The target is the RsmG family class I SAM-dependent methyltransferase from Mycoplasmopsis cynos.

Target sequence: MEKYSKKYELQRLCNENNWDFSLFQKYFDLIEEKNKVMNLTGFSGERLWEEGIFESLIFMLKITENQENKIILDIGAGAGFPSIPYALTRPRNKLVIYEPIQKRVNFLNLVVMNLI

Starting nanobody binder, numbered sequentially along the chain: QVQLQESGGGLVQAGGSLRLSCAASGRTFFIAAMGWFRQAPGKEREFVAAISSIGGITKYVDSVKGRFTISRDNSKNTVYLEMNSLKPEDTAVYYCGAALVDNPGRLGRLVPGYWGQGTQVTVSS

The two are predicted to dock like this:
Amino acid sequence: MEKYSKKYELQRLCNENNWDFSLFQKYFDLIEEKNKVMNLTGFSGERLWEEGIFESLIFMLKITENQENKIILDIGAGAGFPSIPYALTRPRNKLVIYEPIQKRVNFLNLVVMNLI
Amino acid sequence: QVQLQESGGGLVQAGGSLRLSCAASGRTFFIAAMGWFRQAPGKEREFVAAISSIGGITKYVDSVKGRFTISRDNSKNTVYLEMNSLKPEDTAVYYCGAALVDNPGRLGRLVPGYWGQGTQVTVSS
């Protein structure tokens, strides 16, 4: 039983908040696939779950606590940290994602168009 | 998904003005970079103008600089193209495009993921 893994904790958070965990899984899978041919992130496997996806989500939830209808700007998003994990929860805040590297822009637009 | 709907096209005499609108609907919690493109008969679609998600950064193709103005109203999820001093060469179908992830340093190379159906602009001599 892996009750202390961050993937498990994210599944629990999804259940508690009525978020769709399968979108997080699909996002994880896309990162791992594209990272083989692009330089998206240094994280893989359990570190990708913990330090990429989970910590990004917790960070975004913390800074948006009691904040609604604000504009959040993510500059240099790379693989989508921290903004994409938060966007998968379908928040009420508005998001602007800037990325200077075109291959990463293309990846992020693929994520947003298919998962969000 | 995002749906884009252009309006405001029509027939106008050379030297006249038109204002195009593009309303976005659907998933609106992203603020997209927006662009206008045009396609004349027998030609490829070409970039006309783009505006960044926020900050008001704009880019224009040289042939429309000083005559066209792109603007946006994020409260209405709408982008505009004010076209003045129109020439017969401006005759085309005008398309609105949106990119949900933006590179404001390369607005002239905007690659929209979503497109409208287009609106015809005809400028008579």
């Amino acid at each position: 039983m892996e009750k202390y893994s961050k993937k498990y904790e994210l599944q629990r958070l999804c259940n508690e908040n009525n978020w769709d965990f399968s979108l997080f899984q699909k996002y994880f899978d896309l990162i791992e696939e594209k990272n083989k041919v692009m330089n998206l992130t240094g994280f893989s496997g359990e570190r990708l779950w913990e330090e990429g996806i989970f910590e990004s989500l917790i960070f975004m939830l913390k800074i948006t606590e009691n904040q609604e209808n604000k504009i959040i700007l993510d500059i240099g998003a790379g693989a989508g940290f921290p903004s994409i994990p938060y966007a998968l929860t379908r928040p009420r805040n508005k998001l602007v994602i800037y990325e200077p590297i075109q291959k990463r822009v293309n990846f992020l637009n693929l994520v947003v168009m298919n998962l969000i | 998904q995002v749906q884009l709907q252009e309006s405001g096209g029509g027939l106008v005499q050379a030297g006249g003005s038109l204002r195009l609108s593009c309303a976005a609907s659907g998933r609106t919690f992203f603020i997209a970079a927006m662009g206008w493109f045009r396609q004349a008969p027998g030609k490829e679609r070409e970039f006309v103008a783009a505006i960044s998600s926020i900050g008001g950064i704009t880019k224009y193709v040289d042939s429309v600089k000083g005559r066209f103005t792109i603007s946006r109203d994020n409260s209405k999820n709408t982008v505009y193209l004010e076209m003045n001093s129109l020439k017969p060469e401006d005759t085309a179908v005008y398309y609105c495009g949106a990119a949900l992830v933006d590179n404001p340093g390369r607005l002239g190379r905007l690659v929209p993921g979503y497109w409208g159906q287009g609106t015809q602009v005809t400028v008579s001599s």

Every structure and binding effect described here is a computational prediction, and none has been measured.

## Round 1: Ile31 and Leu100

Swapping the binder's Ile31 to Thr and Leu100 to Ile is predicted to hurt binding. In the starting design, our first reference, Ile31 in CDR1 lies against the target's strand residues Ile71, Lys94 and Val96 and makes a backbone hydrogen bond with Leu95. Leu100 in CDR3 touches the target's helix at Val112, and its backbone bonds to Asn109. The variant cannot be placed reliably on the target, so lost hydrophobic contact at position 31 is only a guess at the cause.

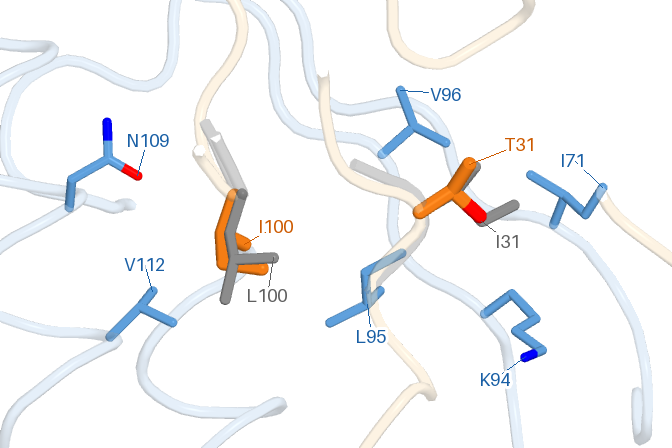
Ile31 to Thr and Leu100 to Ile near target Val96 and Val112, with old side chains gray, new ones orange and target residues blue. Each close-up shows one of several predicted models, with close polar atoms joined by dashes; the discussion ignores those that don't recur across predictions.

## Round 2: Ser52 and Asp102

With Ser52 to Leu and Asp102 to Val, the binder is expected to come out ahead of the reference. Ser52 in CDR2 only grazes the target's Tyr98, whereas leucine sits against it. Val102 in CDR3 keeps the aspartate's contact with that ring and its backbone hydrogen bonds to target Ile97 and Glu99, while shedding a negative charge.

The binder's Ala32 also reaches Tyr98 and its Leu100 reaches Met113, though Phe30 and Ile31 lose some contacts. A greasier surround plausibly suits the aromatic ring, but the credit cannot be divided. Both swaps go into the reference.

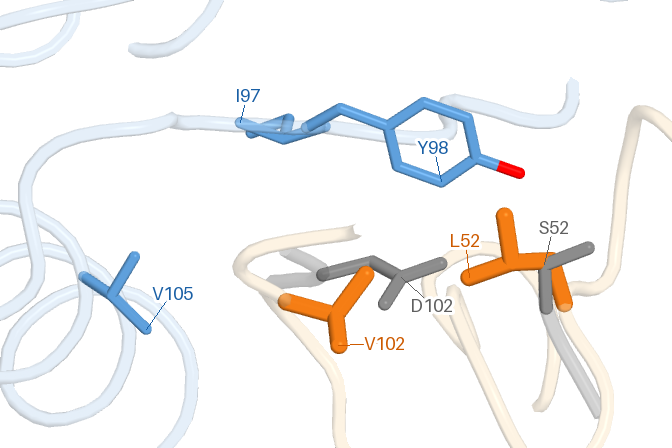
Ser52 to Leu and Asp102 to Val beside target Ile97, Tyr98 and Val105.

## Round 3: Phe29

For Phe29 to Leu, the computed verdict is neutral. In the current reference, this CDR1 residue rests on the target's Lys94 and pairs its backbone with Leu95. Leucine does both too, which suggests the ring adds little in this arrangement. The reference keeps Phe29.

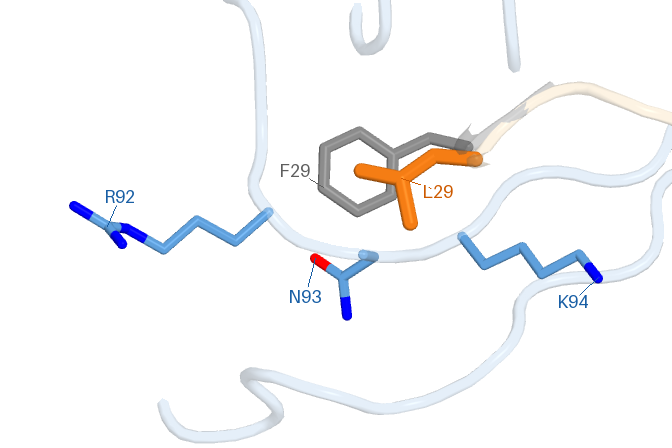
Phe29 to Leu beside target Arg92, Asn93 and Lys94.

## Round 4: Val102 and Asn103

The variant with Val102 to Leu and Asn103 to Pro is a far weaker predicted binder than the reference. Val102 holds CDR3 to the target's Ile97 and Glu99 through its backbone, and Asn103 touches the target's Pro100 and hydrogen bonds to its backbone. No trustworthy bound structure emerges after the swaps. Proline cannot donate a hydrogen bond and restricts the backbone, so it may distort this stretch, although the leucine could also contribute.

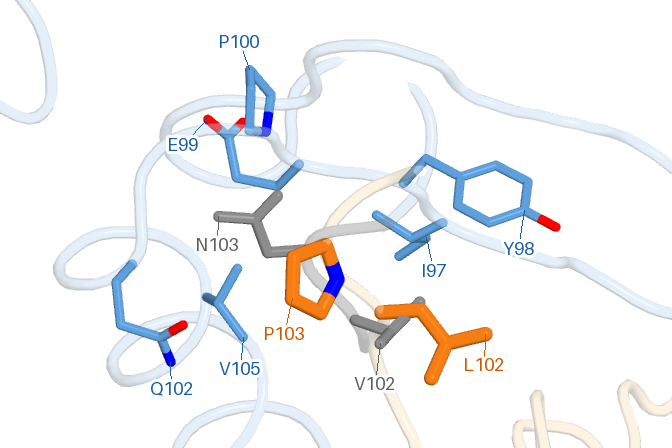
Val102 to Leu and Asn103 to Pro, with target Ile97 through Pro100.

## Round 5: Ile54 and Leu100

Changing Ile54 to Thr and Leu100 to Pro neither helps nor hurts predicted binding. In CDR2, threonine gives up isoleucine's contacts with target Leu73 and Val96, but keeps the backbone hydrogen bond to Tyr98 and adds another bond to that residue. Pro100 stays on the target's Val112 while losing Met113 and the bond to Asn109. The binder's Phe30 also regains target Ile97. The gains and losses may simply cancel, and neither swap is kept.

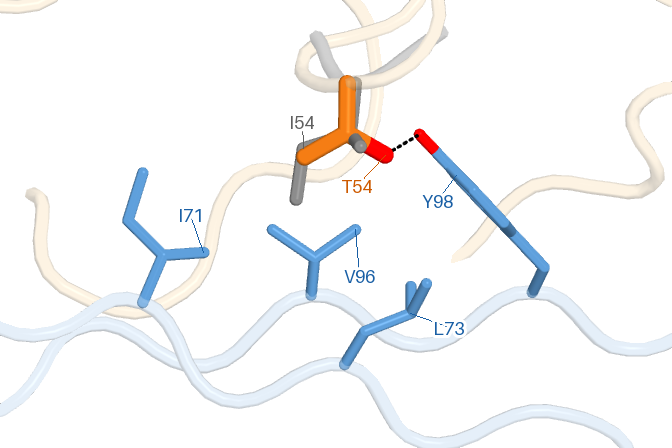
Ile54 to Thr beside target Ile71, Leu73, Val96 and Tyr98.

## Round 6: Phe29

Phe29 to Glu should, by prediction, fall behind the reference. Glutamate keeps the contact with target Lys94 and the backbone bond with Leu95, but no salt bridge to the lysine appears. Elsewhere, the binder's Ile54 gains Ile71 and its Leu100 loses Met113.

Those shifts explain little. Since leucine is tolerated here, the likely problem is the cost of partly burying a charge in a spot that prefers a nonpolar side chain. Phe29 stays.

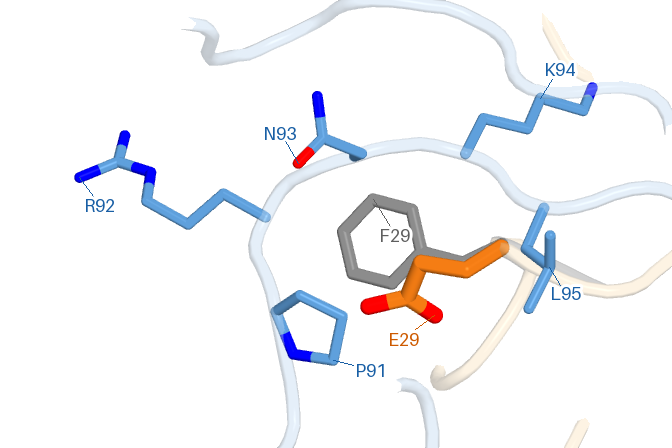
Phe29 to Glu alongside target Pro91 through Leu95.

## Round 7: Phe30 and Ile54

Next come Phe30 to Asp and Ile54 to Gln, and the computed result is a loss. Phe30 in CDR1 occupies a hydrophobic pocket formed by target Ala87, Leu95, Val112 and Ile116. Aspartate leaves it for Lys94 and Val96 and takes over Phe29's backbone bond to Leu95, suggesting that the loop has slipped. Gln54 keeps target Val96 and the backbone bond to Tyr98 but loses Leu73. Both swaps put polar groups where nonpolar packing used to be, so either could be responsible. Neither is kept.

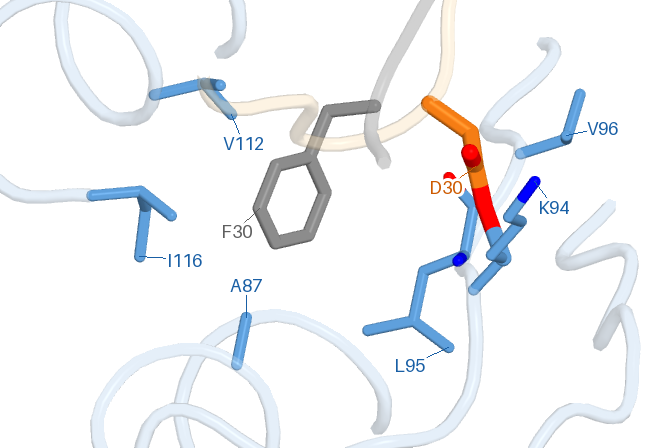
Phe30 to Asp among target Ala87, Lys94, Leu95, Val96, Val112 and Ile116.

## Round 8: Leu52 and Ile54

The binder carrying Leu52 to Ile and Ile54 to Phe is modelled as weaker than the reference. Ile52 still touches the target's Tyr98. Phe54 retains its backbone bond to Tyr98 but no longer contacts Leu73 or Val96, and the binder's Tyr114 comes off target Met113. Being hydrophobic may not be enough at position 54, where a flat, bulky ring seems to fit the strand surface poorly. The reference is unchanged.

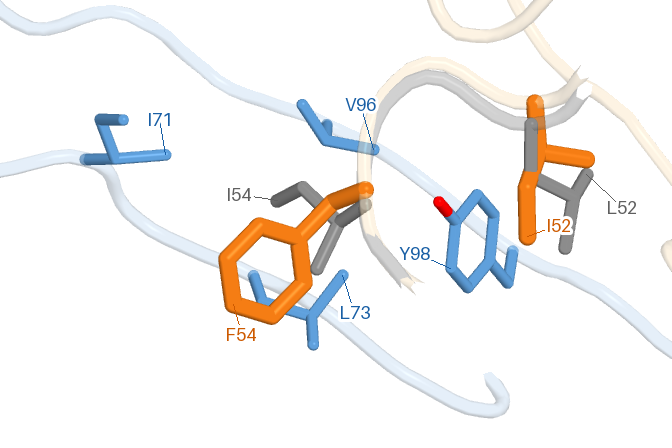
Leu52 to Ile and Ile54 to Phe near target Leu73, Val96 and Tyr98.

## Round 9: Leu100 and Leu110

Swapping Leu100 to Pro and Leu110 to Gln helps predicted binding. Proline loses the backbone bond to target Asn109 but this time touches both Val112 and Met113. Leu110 in CDR3 has no consistent target contact, and glutamine only brushes the helix at Gln102, Val105 and Asn109. The binder's Phe30 adds Ile84 and Ile97 to its pocket, and Ile54 gains Ile71.

Proline may stiffen CDR3, and glutamine may suit a fairly exposed site. Still, Pro100 also appears in the neutral round 5, so it cannot simply take the credit. Both swaps join the reference.

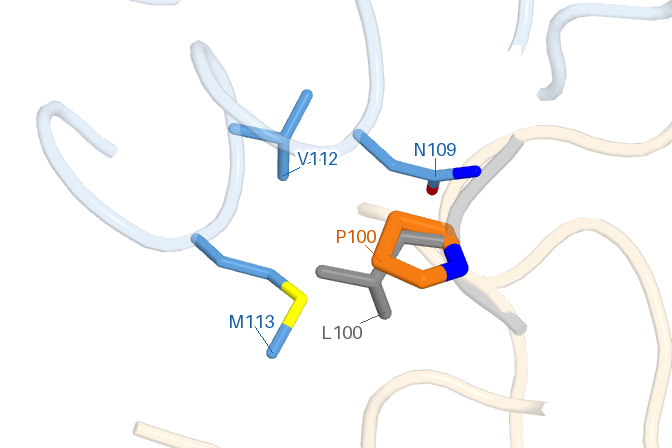
Leu100 to Pro beside target Asn109, Val112 and Met113.

## Round 10: Phe29 and Asn103

With Phe29 to Trp and Asn103 to Val, the design is expected to trail the reference. Tryptophan keeps the phenylalanine's contacts, now target Lys94, Leu95 and Ile116, and adds Arg90. Val103 touches target Pro100, Gln102 and Val105 but cannot make asparagine's hydrogen bond. Next door, the binder's Val102 loses its backbone bond with Ile97. The extra packing apparently does not pay for the lost hydrogen bonds, and the reference stands.

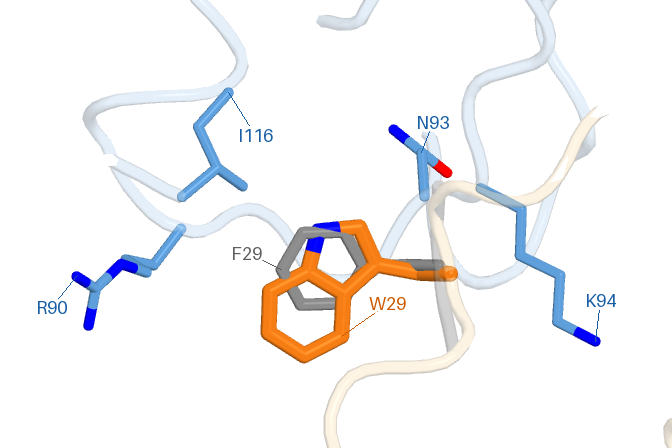
Phe29 to Trp near target Arg90, Asn93, Lys94 and Ile116.

## Round 11: Ala32 and Pro104

For Ala32 to Met and Pro104 to Trp, the prediction is a large loss. Ala32 in CDR1 and Pro104 in CDR3 both nestle against the target's Tyr98. Tryptophan still touches it, but methionine lies on Val96 instead. The binder's Phe29 loses Lys94, while Asn103 gains a hydrogen bond to target Gln102. These changes look modest for such a drop. Crowding around Tyr98, or losing proline's hold on the loop shape, could explain it. Both swaps are dropped.

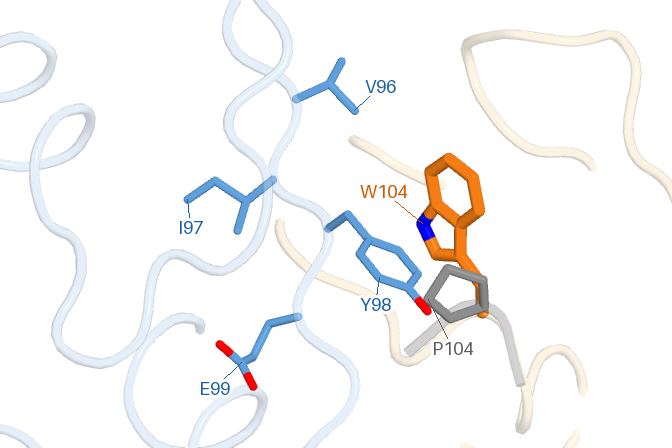
Pro104 to Trp beside target Val96 through Glu99.

## Round 12: Phe30 and Pro100

The variant with Phe30 to Leu and Pro100 to Tyr is predicted to bind about as well as the reference. Leu30 holds the core of the target's pocket but no longer reaches Ile84 or Ile97. Tyr100 covers target Val112 and Met113 just as proline does. The binder's Phe29 and framework Asn77 both let go of Lys94. The pocket seems to accept a smaller hydrophobic residue and position 100 looks permissive, though one swap could be offsetting the other. Neither is carried forward.

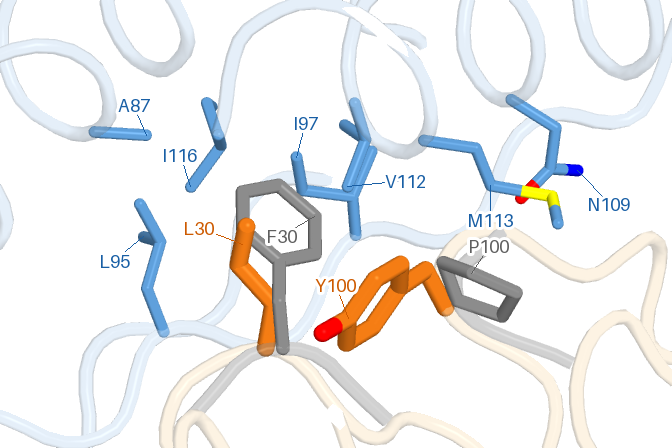
Phe30 to Leu and Pro100 to Tyr, with target Ala87, Leu95, Val112, Met113 and Ile116.

## Round 13: Leu52 and Arg106

Changing Leu52 to Tyr and Arg106 to His badly hurts predicted binding. Tyr52 remains against the target's Tyr98, and His106 in CDR3 keeps arginine's hydrogen bond to target Gln102. The binder's Asn103 even gains a bond to that glutamine, so the contacts do not explain the result. Too much bulk beside Tyr98 is one possibility, and losing arginine's reach and charge is another. The reference stays.

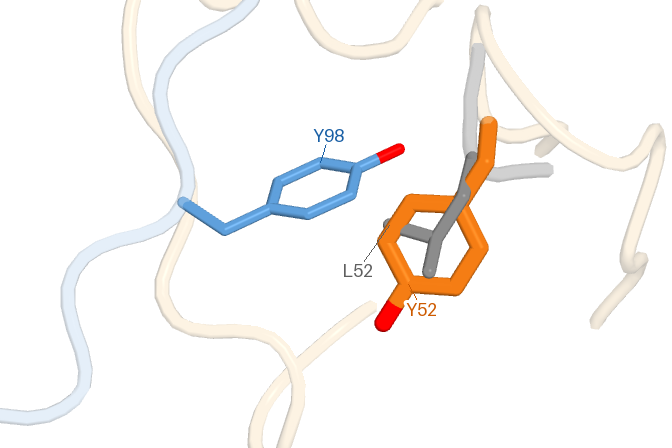
Leu52 to Tyr beside target Tyr98.

## Round 14: Ile54 and Gly113

Ile54 to Leu with Gly113 to Ala is expected to finish behind the reference. Leu54 keeps target Ile71, Leu73 and Val96 and the backbone bond to Tyr98, but stops packing against Tyr98. In CDR3, Ala113 makes fuller contact with the target's Met113 than glycine does. Isoleucine's branching may fit the strands better, or the loop may need glycine's backbone freedom. Neither swap is kept.

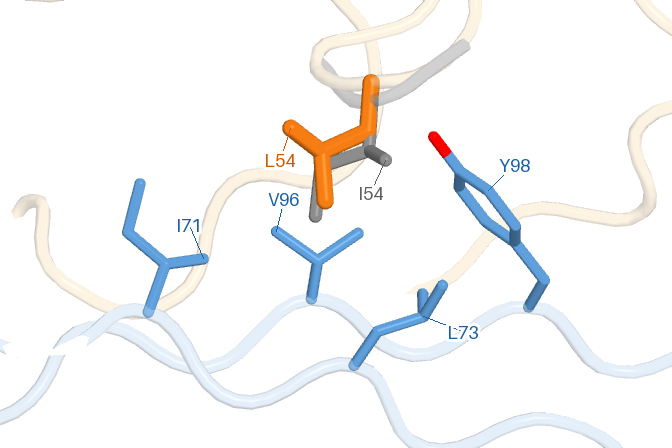
Ile54 to Leu against target Ile71, Leu73, Val96 and Tyr98.

## Round 15: Phe30 and Val101

For Phe30 to Tyr and Val101 to Leu, the computed verdict is a heavy loss. Tyr30 falls out of the target's pocket and only skims Leu95, probably because its hydroxyl is costly to bury there. In CDR3, Leu101 keeps valine's packing on target Ile97, Val105, Leu108 and Asn109 but loses the backbone bond to Asn109. The binder's Arg27 also moves away from Arg90 and Ile116, and Ile54 loses Ile71. Two central anchors are disturbed at once, so the blame cannot be split. Both swaps are discarded.

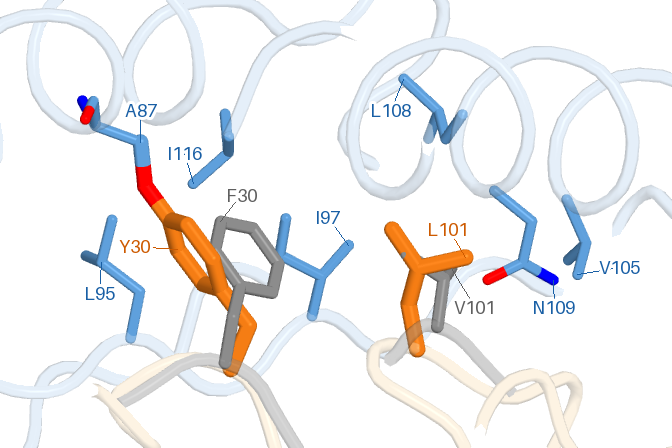
Phe30 to Tyr and Val101 to Leu, with target Leu95, Ile97, Val105, Leu108 and Asn109.

## Round 16: Phe29

The Phe29 to Leu variant is a stronger predicted binder than the reference. Leucine keeps the contacts with target Lys94 and Ile116 and the backbone bond with Leu95, and now also packs against Ala87, Pro91 and Leu95. The binder's Thr28 gains a hydrogen bond to Lys94 as Asn77 loses one.

The same swap is neutral in round 3, before Pro100 and Gln110 are present. Those CDR3 changes may seat the binder so that the smaller side chain can tuck in. Leu29 is kept.

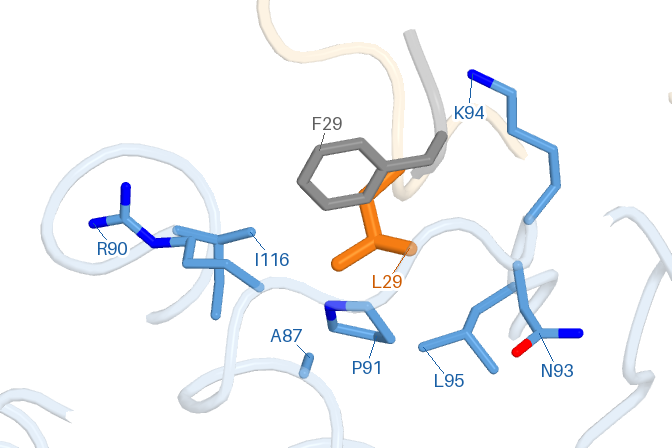
Phe29 to Leu among target Ala87, Pro91, Lys94, Leu95 and Ile116.

## What the predictions favor

The best design combines Phe29 to Leu, Ser52 to Leu, Leu100 to Pro, Asp102 to Val and Leu110 to Gln. It is predicted to bind far better than the start, with a confidently modelled interface.

Final sequence: QVQLQESGGGLVQAGGSLRLSCAASGRTLFIAAMGWFRQAPGKEREFVAAILSIGGITKYVDSVKGRFTISRDNSKNTVYLEMNSLKPEDTAVYYCGAAPVVNPGRLGRQVPGYWGQGTQVTVSS

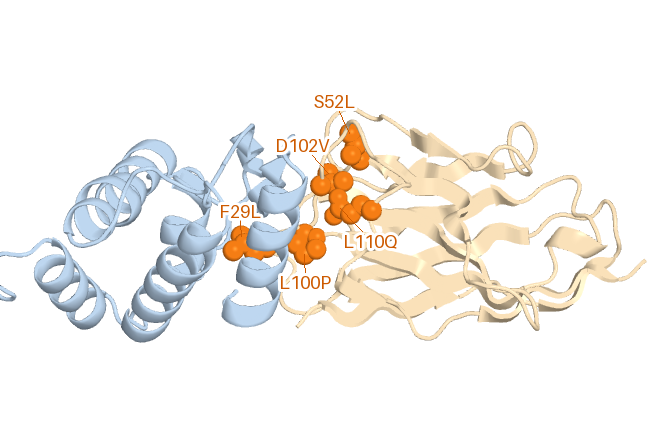
The whole final complex, with the target pale blue, the binder pale orange and side chains that differ from the start as orange spheres.

The predictions favor a binder that pairs its backbone with the target's Leu95 to Glu99 stretch and fills the hydrophobic surface on either side. Binder positions 29 and 102 supply the pairing, with leucine and valine preferred. Phe30 fills the pocket between that strand and the helices, where leucine appears tolerable. Val101 packs between target Ile97 and Leu108, and Ile54 covers Ile71, Leu73 and Val96.

Around the target's Tyr98, the favored set is nonpolar and modest in size: Ala32, Leu52, Val102 and Pro104. The binder's Asn103 adds a hydrogen bond at the edge, while position 100 is more forgiving, with proline alongside Gln110 faring best.

Avoid charge at position 29, polar groups in the Phe30 pocket, bulky residues around target Tyr98, and changes that disturb the backbone bonds of binder residues 101 to 103. Apart from position 29, these preferences come from paired swaps, so treat the individual assignments as inferences.